User: The target is a winged helix DNA-binding protein from Actinomycetes: MTGSEGPPRSPQELRAAQFQRRLRMESDYHQARLLLLLSGFTEPLESFTGLTKLVKLDFLLRYPAMTRRLLPEDTQWPDDSQPTRDEMLAVESRMIRYRYGPWDDRYYPMLGALVGRGLLVFTGGRRFAARVTPAGRRLARQLAEMPEWRTTSARVSLLRRHFDFTGEQLKTLIYEHLDDVAALPQGAEI

The starting design is an 88-residue minibinder: MKLSDDELDDLGALLAAGRPLPPEVQRAVDRMSPRDRQDLVAAGVFLRIAEYHIAETDDEDPAVARPDSPAGRMKALARDIIQSLLNK

Predicted structure:
């Protein structure tokens, strides 16, 4: 006997269906980037601490023109880790986005997928902490050996060398730089 | 099985950490499809992320803690999803 179930009808059932659809639309690219960032900032068995730190580092990883502006001009960049021409040209629109806050609701499905796939576990109590699992570290090593992820891996190493600060320290550093850059309404964004 | 908001929040923390679940909850999880187990873990993670987002932002922007904020709505959604999966 098969029970016939129509499509979800209650508001709760519709919301659950939309949630599951959004979770499945998460890009493997963004998951891989975040896994490389978390793995590159921690030793085996070590947890990454601070959700706002993670978000700000990921912002700097995604927008390397901002990263370059925060560093001394004589900073040595690994091989092909310098921002591309296109990345440099887009800097002002990304600075506007940062002033509105670097939080992105896509972090929910990105982190959810990493945990659900057994690549990450949350280890924190009162504060956010997450540890890359042995499976996650194996995948991160495989990704780092691929040409497509070479630039991202190099940029993660640069970020760890120069920006391994707290989320609050990163906020202060970035906002001081934004105050030095031309021509956006600052008060509306803080 | 009907869990309070506090019990759902505690369950979200266990799910996100991969830690042992209360026996009644574990029995329900054991009956789930692999997809439903993944969705359950993801919802637990969503709930836990929203809590951390609020906790780390509240000093700067207390509005983030309101139930109608994006993070507050995500907590409510995640709780509904966990409860729904446990009763499926």
């Amino acid at each position: 006997m098969t029970g016939s179930e129509g499509p979800p009808r209650s508001p709760q059932e519709l919301r659950a269906a939309q949630f599951q659809r959004r979770l499945r639309m998460e890009s493997d690219y963004h998951q891989a980037r975040l896994l490389l960032l978390l793995s590159g900032f921690t030793e085996p068995l070590e947890s990454f601490t601070g959700l706002t730190k993670l978000v700000k580092l990921d912002f700097l990883l995604r927008y390397p023109a901002m990263t370059r502006r925060l560093l001394p001009e004589d900073t040595q960049w690994p091989d092909d880790s310098q921002p591309t021409r296109d990345e440099m040209l887009a800097v002002e629109s990304r600075m506007i986005r940062y002033r509105y806050g670097p939080w992105d609701d896509r972090y929910y499905p990105m982190l959810g997928a990493l945990v659900g796939r057994g690549l990450l576990v949350f280890t924190g109590g009162r504060r956010f902490a997450a540890r890359v699992t042995p499976a996650g570290r194996r995948l991160a090593r495989q990704l780092a050996e691929m040409p497509e992820w070479r630039t991202t891996s190099a940029r993660v190493s640069l970020l760890r060398r120069h920006f391994d600060f707290t989320g609050e320290q990163l906020k202060t550093l970035i906002y001081e730089h934004l105050d030095d850059v031309a021509a956006l309404p600052q008060g509306a964004e803080i | 099985m009907k869990l309070s908001d506090d019990e759902l929040d505690d369950l979200g923390a266990l799910l996100a950490a991969g830690r042992p679940l209360p026996p009644e909850v574990q029995r329900a999880v054991d009956r789930m499809s692999p997809r439903d187990r993944q969705d359950l873990v993801a919802a637990g993670v969503f709930l836990r992320i929203a809590e951390y987002h609020i906790a780390e932002t509240d000093d700067e922007d207390p509005a983030v803690a309101r139930p109608d904020s994006p993070a507050g709505r995500m907590k409510a959604l995640a709780r509904d999803i966990i409860q729904s999966l446990l009763n499926k």

Where do they meet?

Expert: The binder's helix 3 lies across a largely hydrophobic target surface that includes Phe19, Trp103, Tyr108, Leu111 and Phe122. Binder helix 1 meets the target strand carrying Phe122, and binder helix 4 reaches the target helix carrying Arg15. All structures and binding effects here come from computational prediction, not from experiment. Each design is compared with the template, the best design so far.

User: Is it true that p.Ala43Leu would leave binding unaffected?

Expert: Yes, predicted binding is essentially unaffected. Ala43, on binder helix 3, only grazes target Phe19, while leucine rests against the ring. Elsewhere, binder Leu77 loses contact with target Arg15, so gains and losses may cancel. The starting design remains the template.

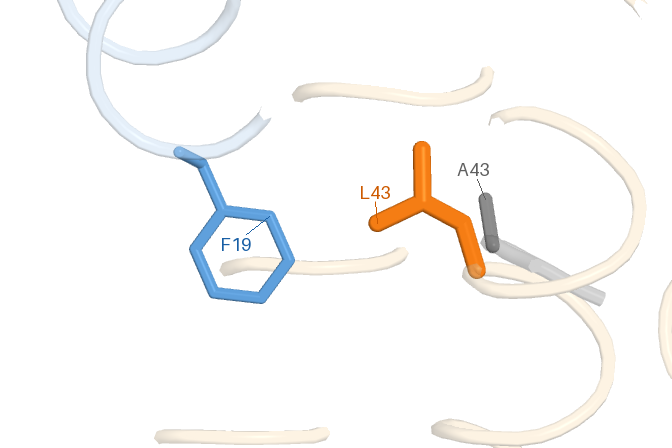
The p.Ala43Leu site, with the old side chain in gray, the new one in orange and target Phe19 in blue. These views use one predicted model apiece and draw its polar contacts as dashes; only those that persist from model to model count as bonds in the text.

User: Does p.Ala17Ile disrupt the binder's association with the target?

Expert: Yes, association is predicted to weaken. Ala17, on binder helix 1, sits just within reach of target Val121 and Phe122. Isoleucine packs against Phe122, so the contacts alone don't explain the setback. The template keeps alanine.

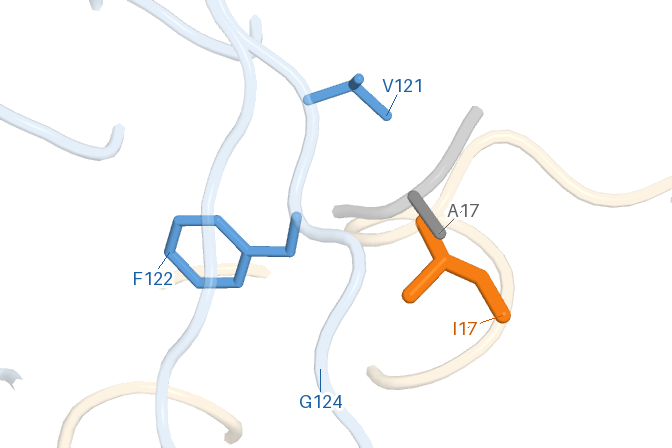
Mutation p.Ala17Ile beside target Val121, Phe122 and Gly124.

User: Is p.Ala42Trp a neutral change as far as binding goes?

Expert: Yes, it is computed to be neutral. On binder helix 3, alanine touches target Leu23, whereas tryptophan lies over target Gly112 and Ala113. The ring finds room, but binder Val41 and Val45 give up some packing, which may offset any benefit. It is not carried forward.

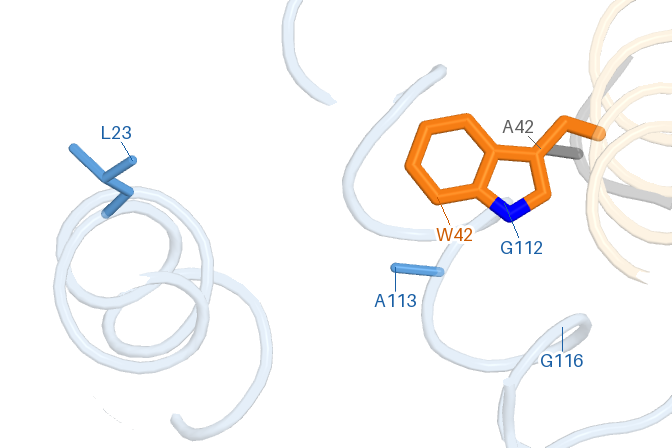
Mutation p.Ala42Trp among target Leu23, Gly112, Ala113 and Gly116.

User: Would the binder bind better or worse after p.Met74Trp?

Expert: Neither, binding is expected to be similar. Met74, on binder helix 4, leans on target Tyr108. Tryptophan keeps that contact and extends to target Arg22, but covering more surface brings no evident advantage. The template is unchanged.

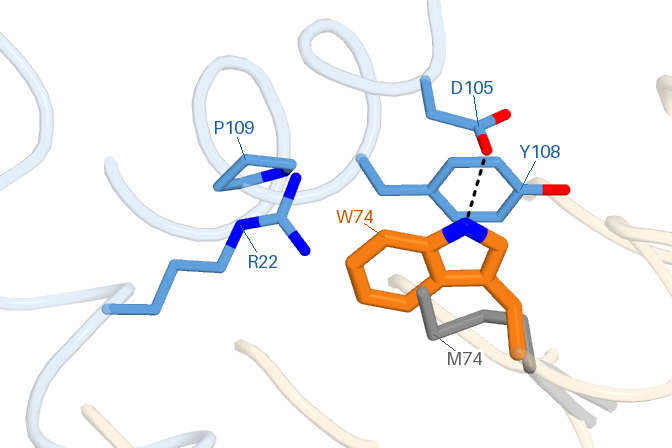
Mutation p.Met74Trp with target Arg22, Asp105, Tyr108 and Pro109.

User: Determine whether binding rises after p.Ala50Met.

Expert: No, predicted binding falls. Both side chains meet target Tyr108 from binder helix 3, but with methionine, binder Phe46 parts from target Pro109 and binder Ile49 from target Trp103. The longer chain probably crowds a spot that alanine already fills, so alanine stays.

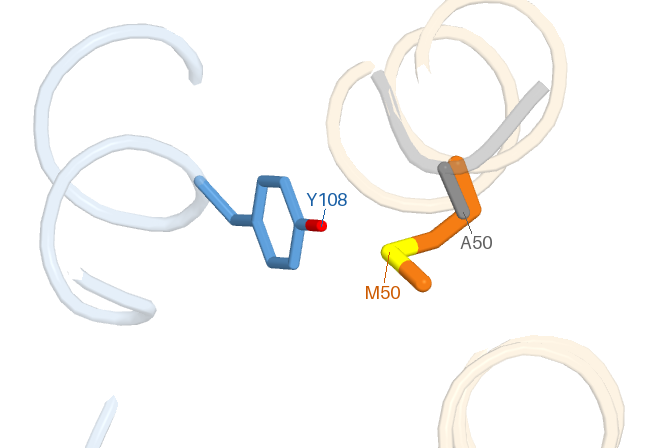
Mutation p.Ala50Met next to target Tyr108.

User: Statement: p.Met74Leu would impair recognition of the target. True?

Expert: True, modelled recognition is impaired. Leucine touches target Tyr108 as methionine does. Binder His53 gains a hydrogen bond to that tyrosine, while binder Val45 loses target Leu111. A shorter, branched chain may adapt less well here, though the contacts give no clear cause. Methionine is retained.

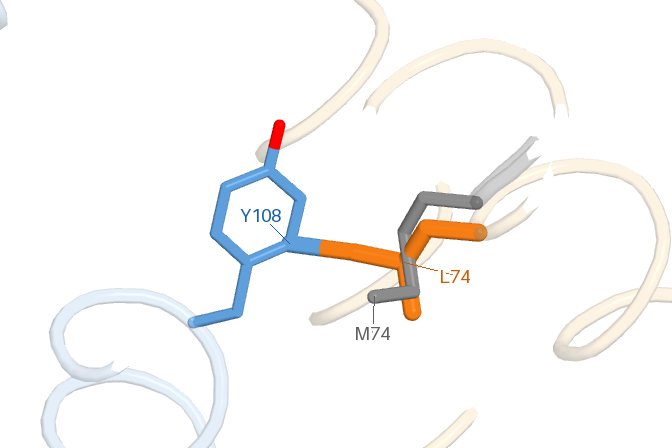
Mutation p.Met74Leu next to target Tyr108.

User: Is it true that p.Phe46Met would leave binding unaffected?

Expert: No, binding is predicted to rise. Phe46, on binder helix 3, sits among target Phe19, Leu23, Tyr108 and Pro109, and methionine keeps all but Leu23. Binder Ala42 now reaches target Gly112, and binder Ile49 reaches target Leu51 and Phe128. Replacing a rigid ring with a flexible hydrophobic chain may let the helix settle more snugly. This design becomes the template.

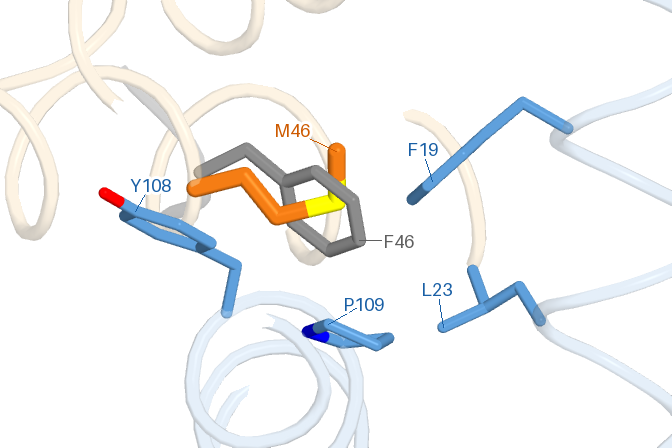
Mutation p.Phe46Met among target Phe19, Leu23, Tyr108 and Pro109.

User: Does p.Tyr52Arg disrupt association with the target?

Expert: Yes, computed association suffers. Tyr52, on binder helix 3, lies against target Phe122 and the loop from Arg126 to Phe128, hydrogen bonding to the backbone of target Gly124 and Gly125. Arginine bonds to Gly125 and Arg126 but leaves Phe122, and binder Arg48 loses its bond to target Gly125. The aromatic ring probably suits this site better than a positive charge beside the target's arginines. Tyrosine stays.

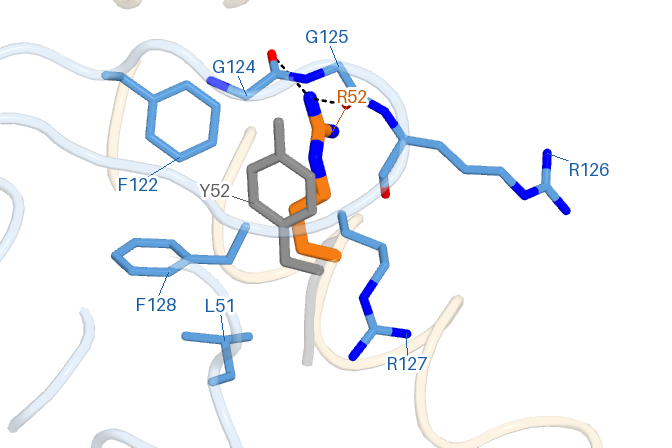
Mutation p.Tyr52Arg with target Leu51, Phe122 and Gly124 through Phe128.

User: Is p.Met74Tyr neutral for binding?

Expert: Yes, the prediction is neutral. Tyrosine preserves methionine's contact with target Tyr108 and adds target Phe19 and Asp105. As with tryptophan, an aromatic ring seems to be accommodated without adding much. The template keeps Met74.

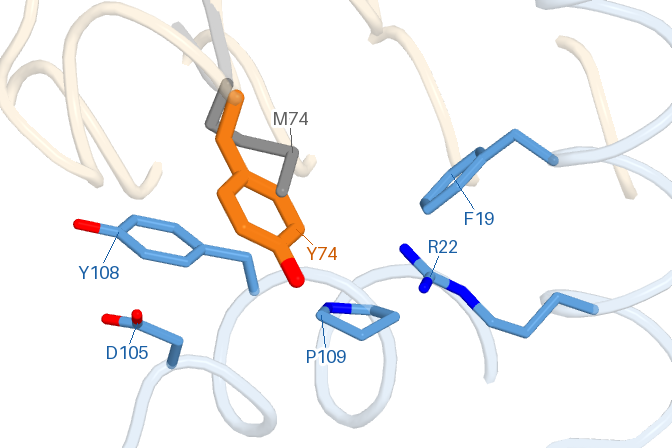
Mutation p.Met74Tyr with target Phe19, Arg22, Asp105, Tyr108 and Pro109.

User: Would binding be better or worse after p.Asp39Gly?

Expert: Neither, it is predicted to be similar. In the template, Asp39 on helix 3 forms a hydrogen bond with target Gln20 and a salt bridge with target Arg24. Glycine gives up both and only skims the surface. Such polar pairs may be worth little when water competes for them. The mutation is not kept.

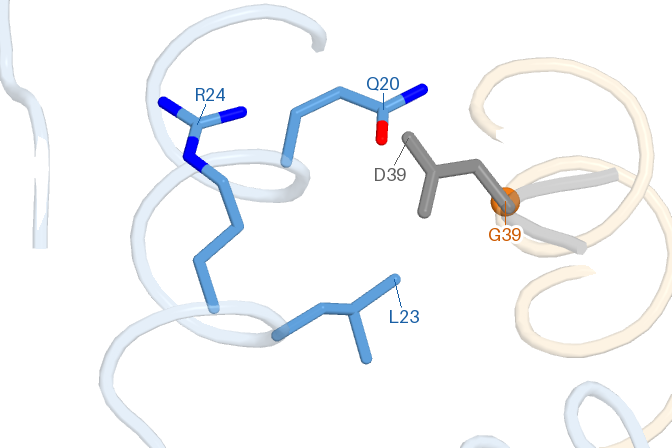
Mutation p.Asp39Gly near target Gln20, Leu23 and Arg24.

User: Determine whether binding rises after p.Ile49Val.

Expert: Yes, predicted binding rises. Ile49, on binder helix 3, points into a hydrophobic cluster of target Leu51, Trp103, Tyr108, Leu111, Phe122 and Phe128. Valine, a carbon smaller, lets go of Trp103 and Phe128 while holding the rest. Isoleucine may be slightly too large for the space, although the contacts don't establish that. This design, which also carries Met46, becomes the template.

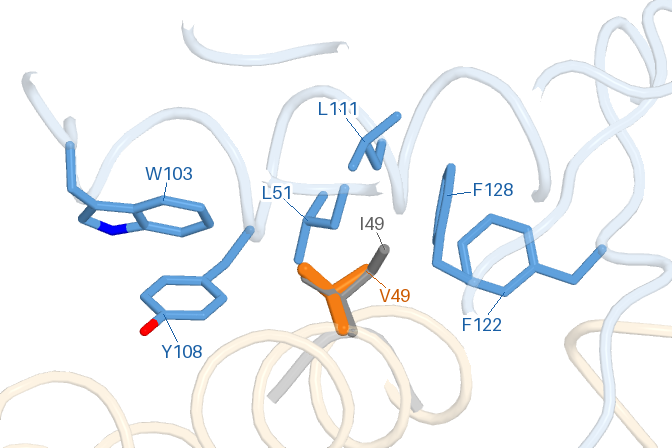
Mutation p.Ile49Val among target Leu51, Trp103, Tyr108, Leu111, Phe122 and Phe128.

User: Statement: p.His53Tyr would impair recognition. True?

Expert: Not true; modelled recognition stays steady. His53, on binder helix 3, contacts target Tyr98 and Trp103 and hydrogen bonds to target Tyr108. Tyrosine keeps only Trp103 and picks up target Thr52, suggesting that the hydrogen bond is replaceable. Histidine remains in the template.

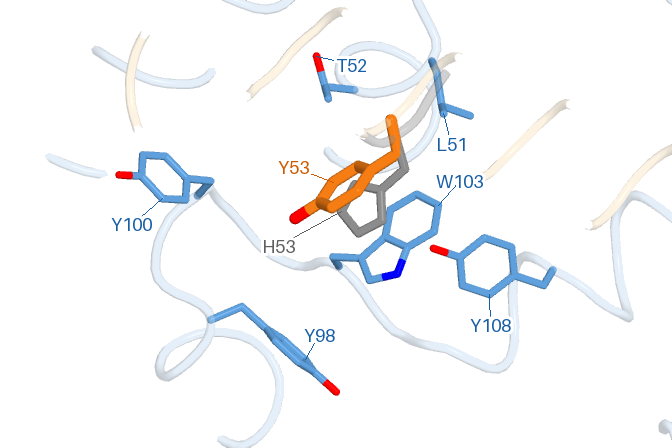
Mutation p.His53Tyr with target Thr52, Tyr98, Trp103 and Tyr108.

User: Is it true that p.Ala16Phe would leave binding unaffected?

Expert: No, binding is predicted to drop sharply. Ala16, on binder helix 1, nestles against target Phe122, and their backbones share a hydrogen bond. Phenylalanine still touches Phe122, but the bond disappears, as does binder Arg48's packing against that residue. The bulky ring probably holds the backbones apart. Alanine stays.

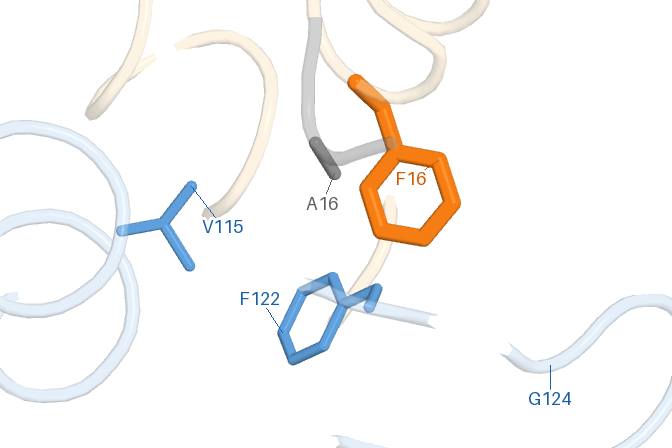
Mutation p.Ala16Phe beside target Val115, Phe122 and Gly124.

User: Does p.Ala17Leu disrupt association?

Expert: No, association is expected to be unaffected. Leucine lies against target Phe122 and Thr123, on a strand that alanine hardly reaches. Leucine suits a helix better than beta-branched isoleucine does, which might explain their different outcomes, though their templates also differ. It is not carried forward.

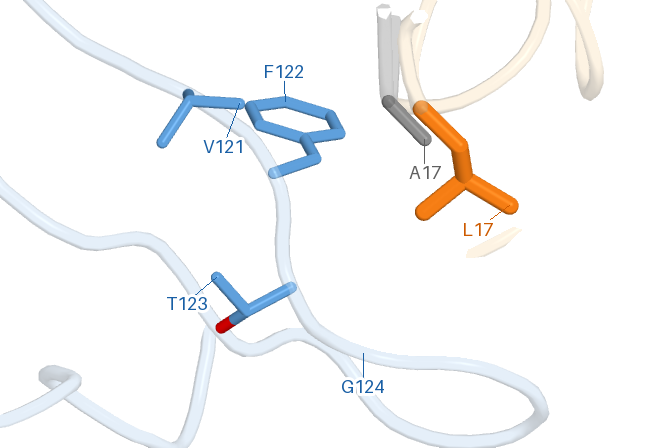
Mutation p.Ala17Leu along target Val121 through Gly124.

User: Is p.Met46Leu a neutral change for binding?

Expert: No, it is predicted to be detrimental. Leucine retains target Phe19 and Tyr108 but misses Pro109, and binder Asp80 loses its salt bridge to target Arg15. Since phenylalanine also trails methionine, the site seems to favor reach combined with flexibility. The template keeps Met46.

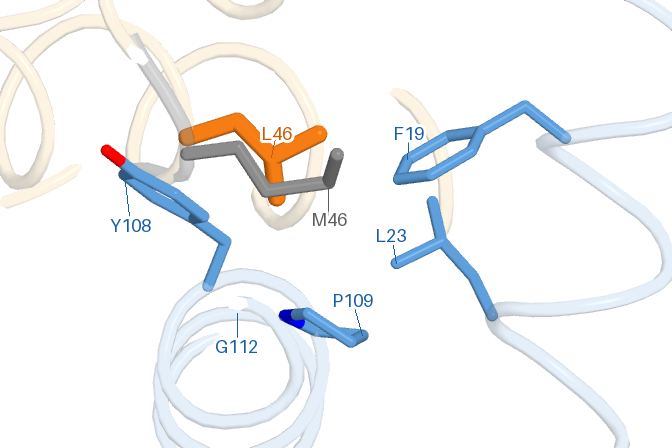
Mutation p.Met46Leu among target Phe19, Leu23, Tyr108, Pro109 and Gly112.

User: Would the binder bind better or worse after p.His53Phe?

Expert: Neither, computed binding is similar. Phenylalanine stays against target Trp103, trades target Tyr98 for Tyr100 and cannot form histidine's hydrogen bond to target Tyr108. Every ring tried here meets Trp103, which may be the contact that matters. The template is unchanged.

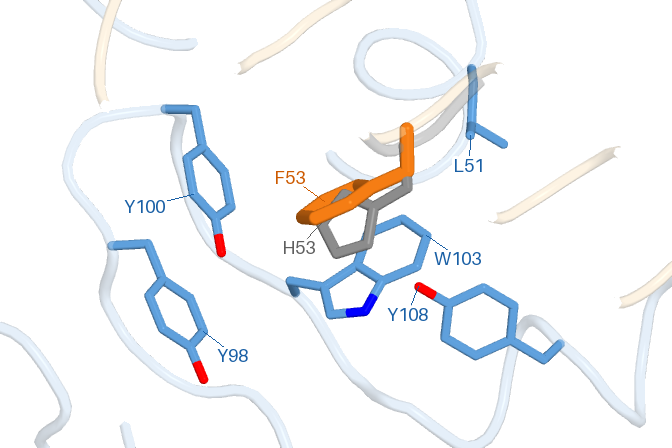
Mutation p.His53Phe with target Tyr98, Tyr100, Trp103 and Tyr108.

User: Determine whether binding rises after p.Pro70Lys.

Expert: No, predicted binding stays flat. Pro70, on binder helix 4, only brushes target Tyr98, Asp105 and Tyr108. Lysine is similarly peripheral and forms no salt bridge with Asp105, so its charge probably faces solvent. Proline stays.

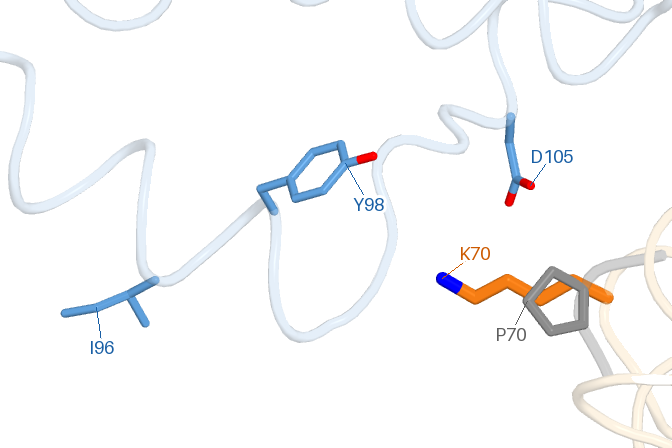
Mutation p.Pro70Lys near target Ile96, Tyr98 and Asp105.

User: Which design is best overall?

Expert: The one carrying p.Phe46Met + p.Ile49Val. It is predicted to bind far better than the starting design, and its interface is modelled with confidence.

Its sequence is: MKLSDDELDDLGALLAAGRPLPPEVQRAVDRMSPRDRQDLVAAGVMLRVAEYHIAETDDEDPAVARPDSPAGRMKALARDIIQSLLNK

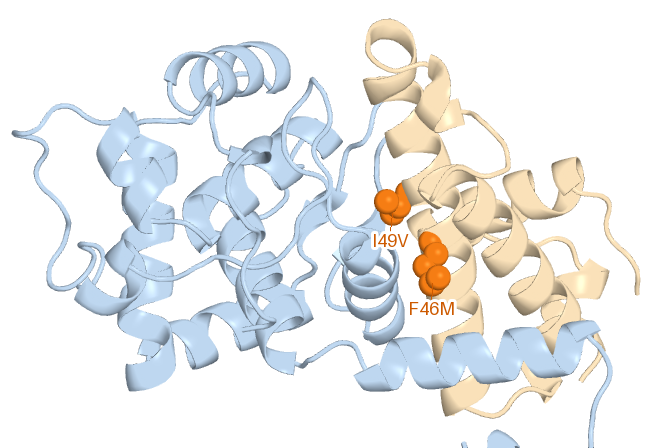
The whole final complex, with the target in pale blue, the binder in pale orange and the side chains of p.Phe46Met + p.Ile49Val as orange spheres.

User: What does this target want from a binder?

Expert: The predictions favor a closely fitted hydrophobic face on binder helix 3. That means flexible Met46 against target Phe19, Tyr108 and Pro109, compact Val49 in the cluster around target Leu111, and small Ala50 beside target Tyr108. They also favor hydrogen bonds to the target backbone, from aromatic Tyr52 and from the main chain of the binder's small Ala16. Binder Val45, Arg48 and Glu56 add packing or hydrogen bonds in the models, though no design tests them.

On the binder, position 53 accepts each ring tried, and position 74 takes methionine or a large aromatic. Positions 39, 42, 43 and 70 tolerate the mutations tried without gaining from them.

The predictions argue against bulk at binder positions 16 and 50, arginine at 52, isoleucine at 17, leucine at 46 or 74, and a return to Phe46 or Ile49. Throughout, they favor a good fit in the core over larger side chains that simply touch more of the target.